User: The target is a Tat pathway signal protein from Haloferax, possibly just one domain of it. Its sequence is: MNRRHFLASTGAIATTAIAGCSALSNFGKKLNVTIINRDQERRFVWLELLRKNADELDEATVFDGEIQIPAASDTEASVVKRDDIAESRPYVVRIDILNVRRRIAPYHFYPDCVGEDGPEERLYIDISTADDGRTHVDFNQNGC

The binder is a nanobody that starts as: EVQLVESGGGLVQAGGSLRLSCVASGITKGLDRMAWYRQPPGNERDWVATIPDTRLYYADSVKGRFTVSRDNAKNTLYLQMNSLEPEDTATYYCWDWSEKIWGQGTLVTVSS

In silico complex, binder last:
């Protein structure tokens, strides 16, 4: 799974003898974001996608903005999708939630669906509240 | 230490205009990651506009009618509201995402 995709960047590209095509293979692919709200209150979040290794901070920002996620119902979580939000590249992902004072640790996103045969990347951001009343954010990426 | 004070609200007839101000005191980093929210009578606080470093985002209901601007020399965020409609009636708040604080709000009433 992940080793096959790593080997596709090294192994399948190694059968073509050049690894340089892996950087070019990512230009057409996009990152999609899905935000899941499990709380029965509407959430407003600030989402930032920052390119890794940018020389200047203002050029690092690929996406920054506020997203509203409706309240969950009794039976299902609420979901908001932002498709094609950015090119499929490494990012630092930051999220803040309105009225949640606790800082949420940044997520370090690395594309793992490289090559033409892999699916598009989807980052999942899952918002819930623990039994102690603390709001949690879990990050996950789709499988390849 | 940072405080936000909104002003400029009032009574206005439909089709009219108002400009709201949000003055930030005690700020040392400029006016980054700011937002305008509003709370209609009897309803939850709702998003109006967000001001990141380089891009502006507006709720669909206010696009083309509302414009956000800032004056960093005065530490002031502005909301220019044009073509006001009765459903724009609300208490308007500014929010600082970095400091995680609200202003006190300023009431806008739009009459038919």
């Amino acid at each position: 799974m992940n080793r096959r995709h790593f080997l596709a960047s090294t192994g399948a590209i190694a059968t073509t003898a050049i690894a340089g095509c892996s950087a070019l293979s990512n230009f057409g692919k996009k990152l999609n974001v899905t935000i899941i709200n499990r709380d029965q209150e509407r959430r407003f979040v600030w989402l930032e996608l920052l390119r890794k290794n940018a020389d200047e901070l203002d050029e690092a920002t690929v996406f920054d903005g506020e997203i509203q996620i409706p309240a969950a119902s009794d039976t299902e979580a609420s979901v908001v999708k932002r498709d094609d939000i950015a090119e499929s590249r490494p990012y630092v992902v930051r999220i803040d939630i309105l009225n949640v004072r606790r800082r949420i640790a940044p997520y370090h996103f690395y594309p793992d669906c490289v090559g033409e045969d892999g699916p598009e990347e989807r980052l999942y951001i899952d918002i819930s509240t623990a039994d102690d009343g603390r709001t949690h954010v879990d990050f996950n990426q789709n499988g390849c | 230490e940072v405080q936000l004070v909104e002003s400029g609200g009032g009574l206005v007839q439909a089709g009219g205009s108002l400009r709201l101000s949000c003055v930030a005191s005690g700020i040392t980093k400029g006016l980054d990651r700011m937002a305008w929210y509003r709370q209609p009578p009897g309803n939850e606080r709702d998003w109006v506009a967000t001001i990141p470093d380089t891009r502006l985002y507006y709720a669909d209901s206010v696009k083309g009618r509302f414009t956000v601007s800032r004056d960093n020399a005065k530490n002031t965020l502005y909301l220019q509201m044009n073509s006001l409609e009765p459903e724009d009636t609300a208490t308007y708040y500014c929010w600082d995402w970095s400091e995680k604080i609200w202003g006190q709000g300023t009431l806008v009433t739009v009459s038919s």

What is the site like?

Reply: It is mostly strands and adjoining loops. The target's Phe44, Trp46 and Leu98 offer hydrophobic surface among acidic residues such as Asp64, Glu66 and Asp96, while its loops carry Arg42 and Arg101. Numbering is sequential along each chain, not by an antibody scheme. All structures and outcomes here are computed, and none is confirmed by experiment.

User: How does binding shift, if at all, with lysine 29 to serine, arginine 33 to proline and proline 52 to glycine in the binder?

Reply: Predicted binding shifts sharply upward, and this variant becomes the reference, the design that further substitutions build on. In CDR1, position 29 has no consistent contact either way, while Pro33 still rests against target Trp46 but gives up the arginine's salt bridge to target Asp96. In CDR2, Gly52 only grazes target Trp46 and Asp64, where the proline packs closely. Binder Tyr57 gains contact with that tryptophan and a hydrogen bond to that aspartate. The loops may settle better around target Trp46, but no single substitution can take the credit.

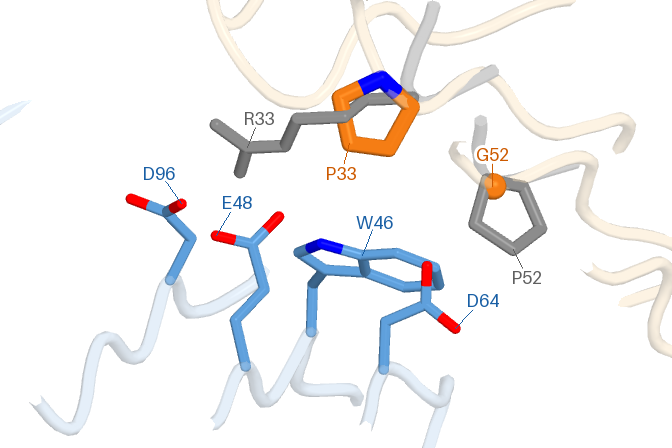
Arginine 33 to proline and proline 52 to glycine, with old side chains gray, new ones orange, and target Trp46, Glu48, Asp64 and Asp96 blue. These views use one predicted model apiece and draw its polar contacts as dashes; the text follows the consensus of the predictions, so the two can differ.

User: Does alanine 35 to methionine make this binder stickier to the target?

Reply: No, it is predicted to be far less sticky, so alanine stays. Ala35 in CDR1 just brushes target Glu66, and with methionine no reliable complex emerges. There is probably little room there for a long side chain.

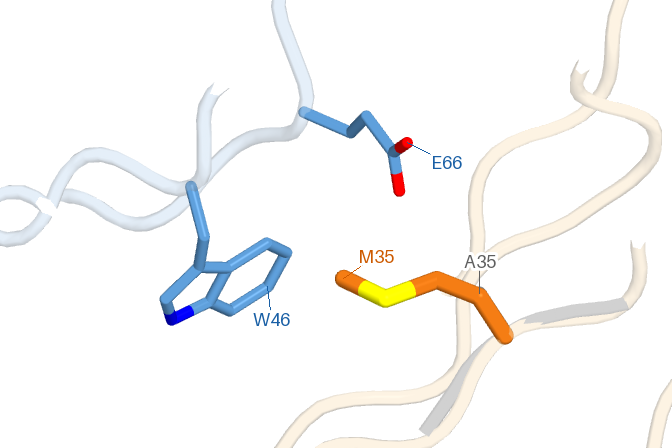
Alanine 35 to methionine, overlaid on the reference pose beside target Trp46 and Glu66.

User: Is binding lost with tryptophan 97 to isoleucine?

Reply: Yes, modelled binding declines steeply, and the reference stands. Trp97 in CDR3 lies across target Val45, Trp46, Glu66, Asp96, Ile97 and Leu98. The variant cannot be placed with confidence. Isoleucine is also hydrophobic, but presumably too small to cover what the flat ring system covers.

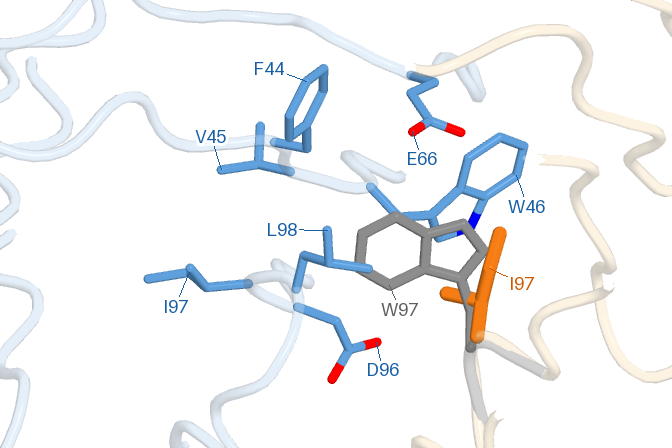
Tryptophan 97 to isoleucine on the reference pose, among target Phe44, Trp46, Glu66 and Leu98.

User: Pick the right word for binding with lysine 100 to threonine: stronger or weaker?

Reply: Much weaker, by prediction, so lysine is kept. Lys100 in CDR3 forms a salt bridge with target Asp96 and lies against target Arg101, with a backbone hydrogen bond to it. The threonine variant has no dependable pose, plausibly because a short, neutral side chain cannot replace that charge pair.

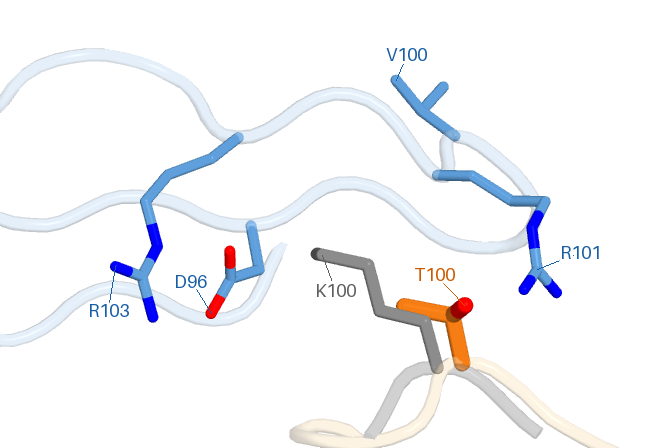
Lysine 100 to threonine, with target Asp96, Val100, Arg101 and Arg103.

User: Can you tell me how binding shifts with serine 98 to tyrosine?

Reply: It shifts upward in the prediction, making this the new reference. Ser98 in CDR3 offers a backbone hydrogen bond to target Arg103, whereas tyrosine reaches target Glu48, lying against it and hydrogen bonding to it. Binder Asp53 also gains a hydrogen bond to target Thr61. A long side chain tipped with a donor seems to suit this acidic spot.

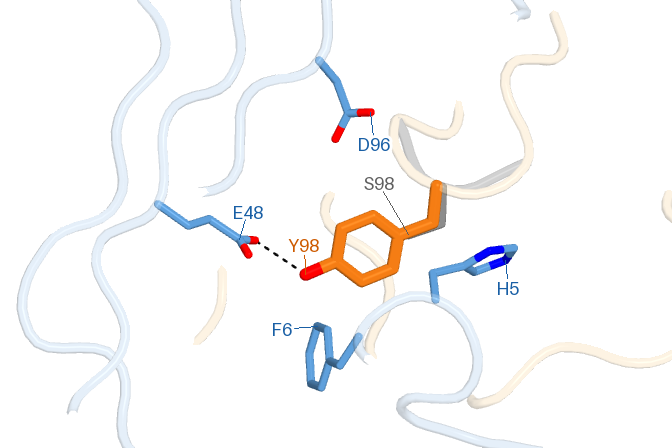
Serine 98 to tyrosine, with target His5, Phe6, Glu48 and Asp96.

User: Does tyrosine 98 to leucine make it stickier?

Reply: No, it is computed to be less sticky, and tyrosine remains. Leucine loses the contacts with target Glu48 and only skims target Arg94, Asp96 and Arg103. Binder Trp97 also loses touch with target Phe44. A purely hydrophobic side chain probably has little to offer such charged neighbours.

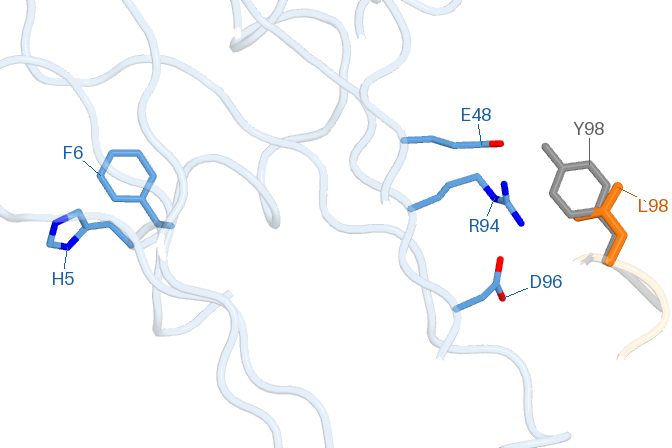
Tyrosine 98 to leucine, near target Glu48, Arg94 and Asp96.

User: Is binding lost with tryptophan 97 to arginine?

Reply: Yes, predicted binding falls a long way, so the reference holds. Tryptophan spans the target from Phe44 and Trp46 to Leu98 and hydrogen bonds to its Glu66. Arginine could in principle pair with the nearby acids, yet it yields no trustworthy complex. Broad ring packing appears to matter more here than complementary charge.

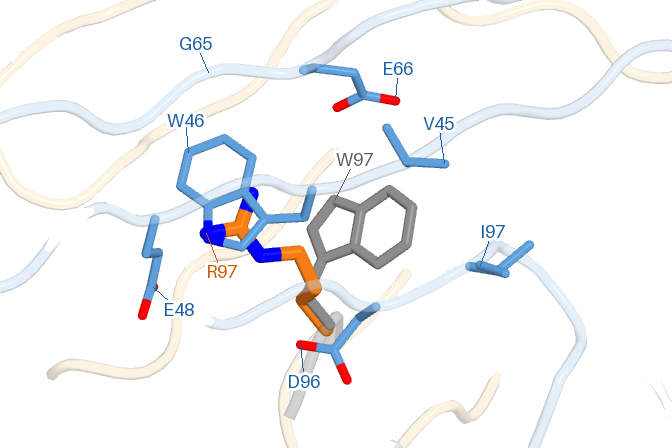
Tryptophan 97 to arginine on the reference pose, with target Trp46, Glu48, Glu66 and Asp96.

User: With proline 33 to phenylalanine and tyrosine 98 to aspartate, is binding stronger or weaker?

Reply: Far weaker, as modelled, and neither is kept. In the reference, Pro33 meets target Trp46 and Tyr98 bonds to target Glu48. The variant's placement is too uncertain to read contacts from. Aspartate might repel that glutamate, or phenylalanine might fit poorly against the tryptophan, but the effects cannot be separated.

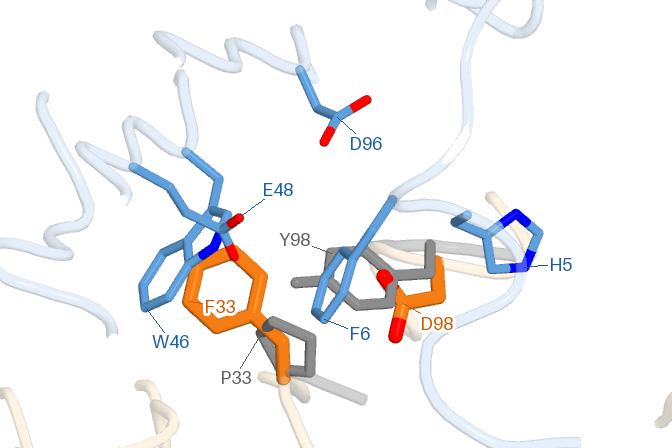
Proline 33 to phenylalanine and tyrosine 98 to aspartate on the reference pose, with target Trp46, Glu48 and Asp96.

User: How does binding shift with tryptophan 97 to arginine, tyrosine 98 to serine and lysine 100 to arginine?

Reply: It is predicted to shift far downward, leaving the reference unchanged. These substitutions replace CDR3's central ring and its partners for target Glu48 and Asp96, and no convincing pose results. Arg97 alone is already very costly, and Ser98 trails tyrosine, so this says little about Arg100.

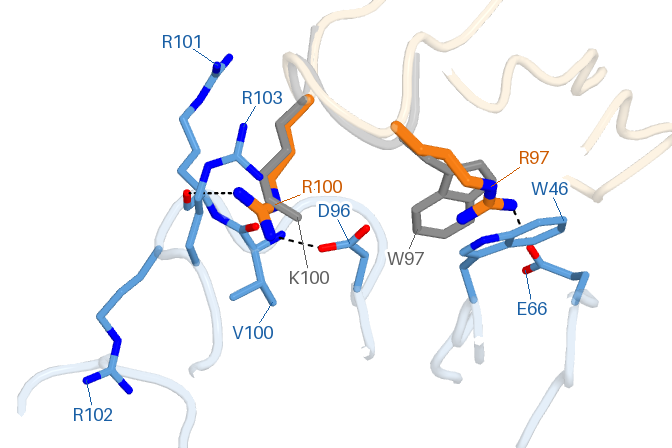
Tryptophan 97 to arginine and lysine 100 to arginine, with target Trp46, Glu66, Asp96 and Arg101.

User: Do isoleucine 27 to tyrosine and proline 33 to isoleucine make the binder stickier?

Reply: No, it is expected to be much less sticky, and both are dropped. Within CDR1, Ile27 has no regular target contact, while Pro33 sits against target Trp46. The variant has no reliable placement, so contacts do not explain the result. Either substitution could alter the loop's shape.

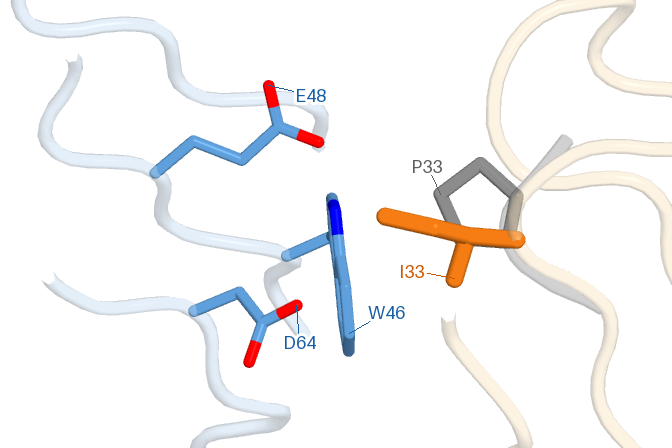
Proline 33 to isoleucine on the reference pose, beside target Trp46, Glu48 and Asp64.

User: Is binding lost with tryptophan 97 to tyrosine?

Reply: Yes, computed binding declines, and tryptophan stays. The binder adopts a different pose, with Tyr97 against target Phe44, Leu98 and Asn99. The position no longer touches target Trp46 or Asp96, nor bonds to target Glu66. The loss is milder than with isoleucine or arginine, suggesting that a smaller aromatic ring does part of the job.

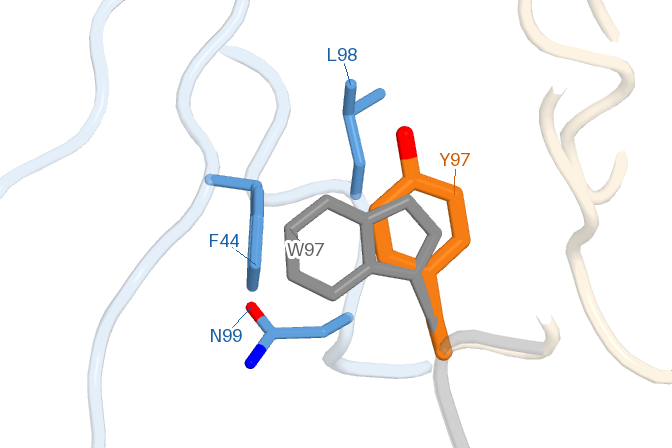
Tryptophan 97 to tyrosine, with the old binder overlaid on the new pose by target Phe44, Leu98 and Asn99.

User: Stronger or weaker with tyrosine 98 to aspartate and lysine 100 to arginine?

Reply: Much weaker in the prediction, so neither carries forward. Asp98 loses tyrosine's hold on target Glu48 and scarcely reaches target Arg103. Arg100 keeps the salt bridge to target Asp96 and bonds to the backbone of target Val100 and Arg101, but brings its positive charge close to target Arg103. Both the lost contacts and the repulsion could contribute.

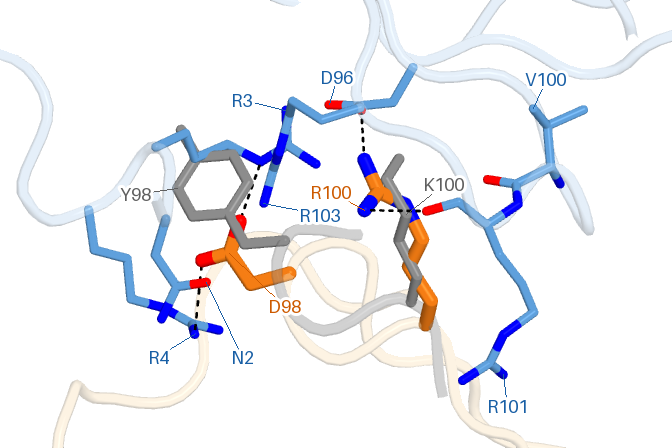
Tyrosine 98 to aspartate and lysine 100 to arginine, with target Asp96, Val100, Arg101 and Arg103.

User: What shift, if any, comes with isoleucine 27 to valine, threonine 28 to aspartate and tyrosine 57 to phenylalanine?

Reply: A large downward shift in predicted binding, and the reference stays. Ile27 and Thr28 have no lasting target contact. Tyr57 in CDR2 lies along target Trp46, Asp64 and Gly65, hydrogen bonding to the aspartate. The variant removes that tyrosine's hydroxyl and adds a charge to CDR1, but without a dependable pose the cause remains unclear.

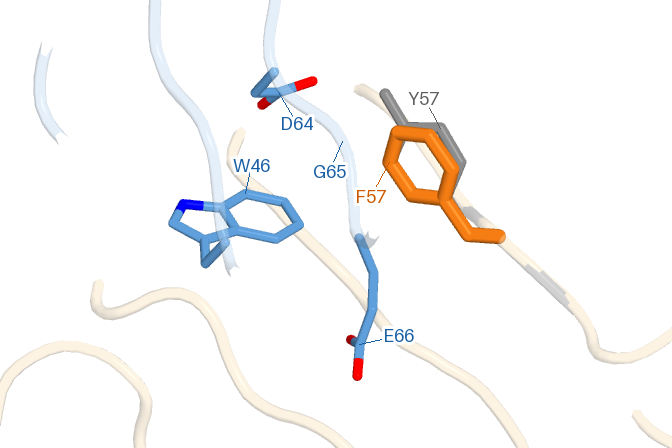
Tyrosine 57 to phenylalanine on the reference pose, with target Trp46, Asp64, Gly65 and Glu66.

User: Does tryptophan 95 to isoleucine make it stickier?

Reply: No, it is modelled as far less sticky, so Trp95 is retained. This CDR3 residue leans on target Leu98, and the variant finds no credible pose. The large ring may both cover that leucine and support the shape of its own loop.

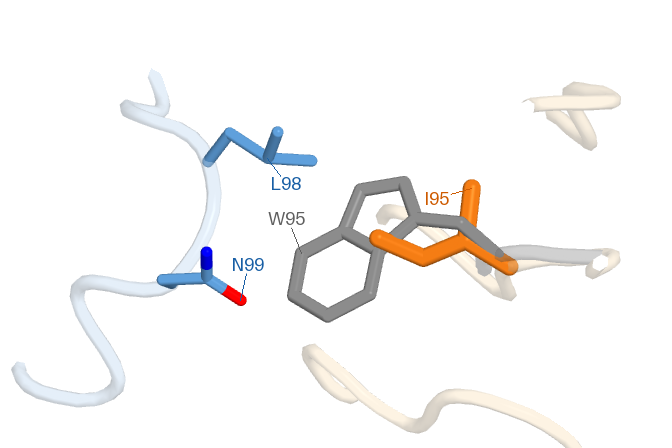
Tryptophan 95 to isoleucine on the reference pose, next to target Leu98 and Asn99.

User: Is binding lost with leucine 31 to valine?

Reply: No, predicted binding is roughly preserved, and the reference keeps leucine. Neither side chain at this CDR1 position engages the target consistently, which probably explains why the swap matters so little.

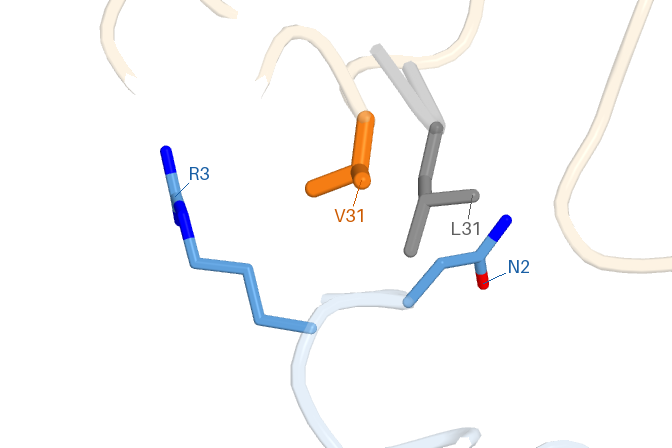
Leucine 31 to valine, with target Asn2 and Arg3.

User: Pick the word for aspartate 53 to asparagine with tyrosine 57 to leucine: stronger or weaker?

Reply: Stronger, by prediction, and this variant becomes the reference. In CDR2, Asn53 keeps the aspartate's hydrogen bond to target Thr61 and its backbone bond to target Asp64. It adds a hydrogen bond to target Glu48 and packing against target Leu57 and Thr61. The binder's own Leu57 gives up tyrosine's bonds to target Asp64 but fits against target Trp46, Gly65 and Glu66. Binder Tyr37 gains packing with target Glu66, as does binder Thr54 with target Asp58 and Thr61. A neutral amide plausibly suits this acidic patch better than a negative charge, though neither substitution is tested alone.

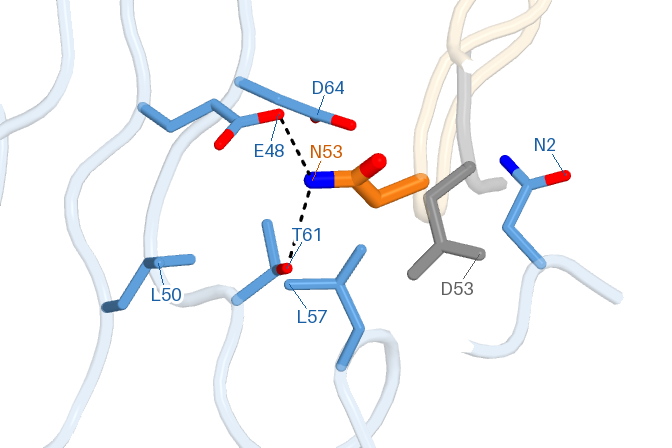
Aspartate 53 to asparagine, with target Glu48, Leu57, Thr61 and Asp64.

User: Which design comes out best overall?

Reply: That latest reference, with predicted binding far above the start and a confidently modelled interface. It carries Ser29, Pro33, Gly52, Asn53, Leu57 and Tyr98. Its sequence is: EVQLVESGGGLVQAGGSLRLSCVASGITSGLDPMAWYRQPPGNERDWVATIGNTRLLYADSVKGRFTVSRDNAKNTLYLQMNSLEPEDTATYYCWDWYEKIWGQGTLVTVSS

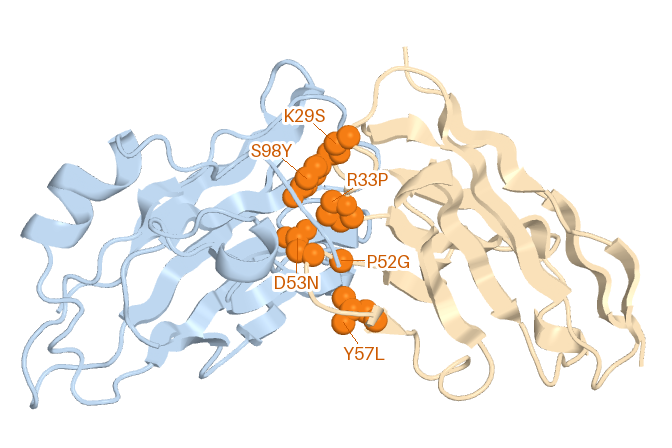
The whole final complex, with the target pale blue, the binder pale orange, and side chains that differ from the start as orange spheres.

User: What does this target want from a binder?

Reply: The predictions favor large aromatic rings in CDR3: Trp97 across target Phe44, Trp46 and Leu98, with a hydrogen bond to target Glu66, and Trp95 against the same leucine. They also favor partners for the target's acids, with Tyr98 bonding to its Glu48 and Lys100 pairing with its Asp96.

In the other loops, they favor Pro33 against target Trp46, a minimal Gly52, a neutral donor in Asn53 and hydrophobic packing from Leu57, though these appear only in combinations. The binder's framework contributes too, untested by substitution: Tyr37, Trp47 and Trp102 meet the hydrophobic patch, while Glu44 and Asp46 pair with target Arg42.

The predictions argue against shrinking either CDR3 tryptophan, putting arginine at binder position 97, or using leucine at 98 or threonine at 100. More tentatively, they favor keeping negative charge away from target Glu48 and positive charge away from target Arg103.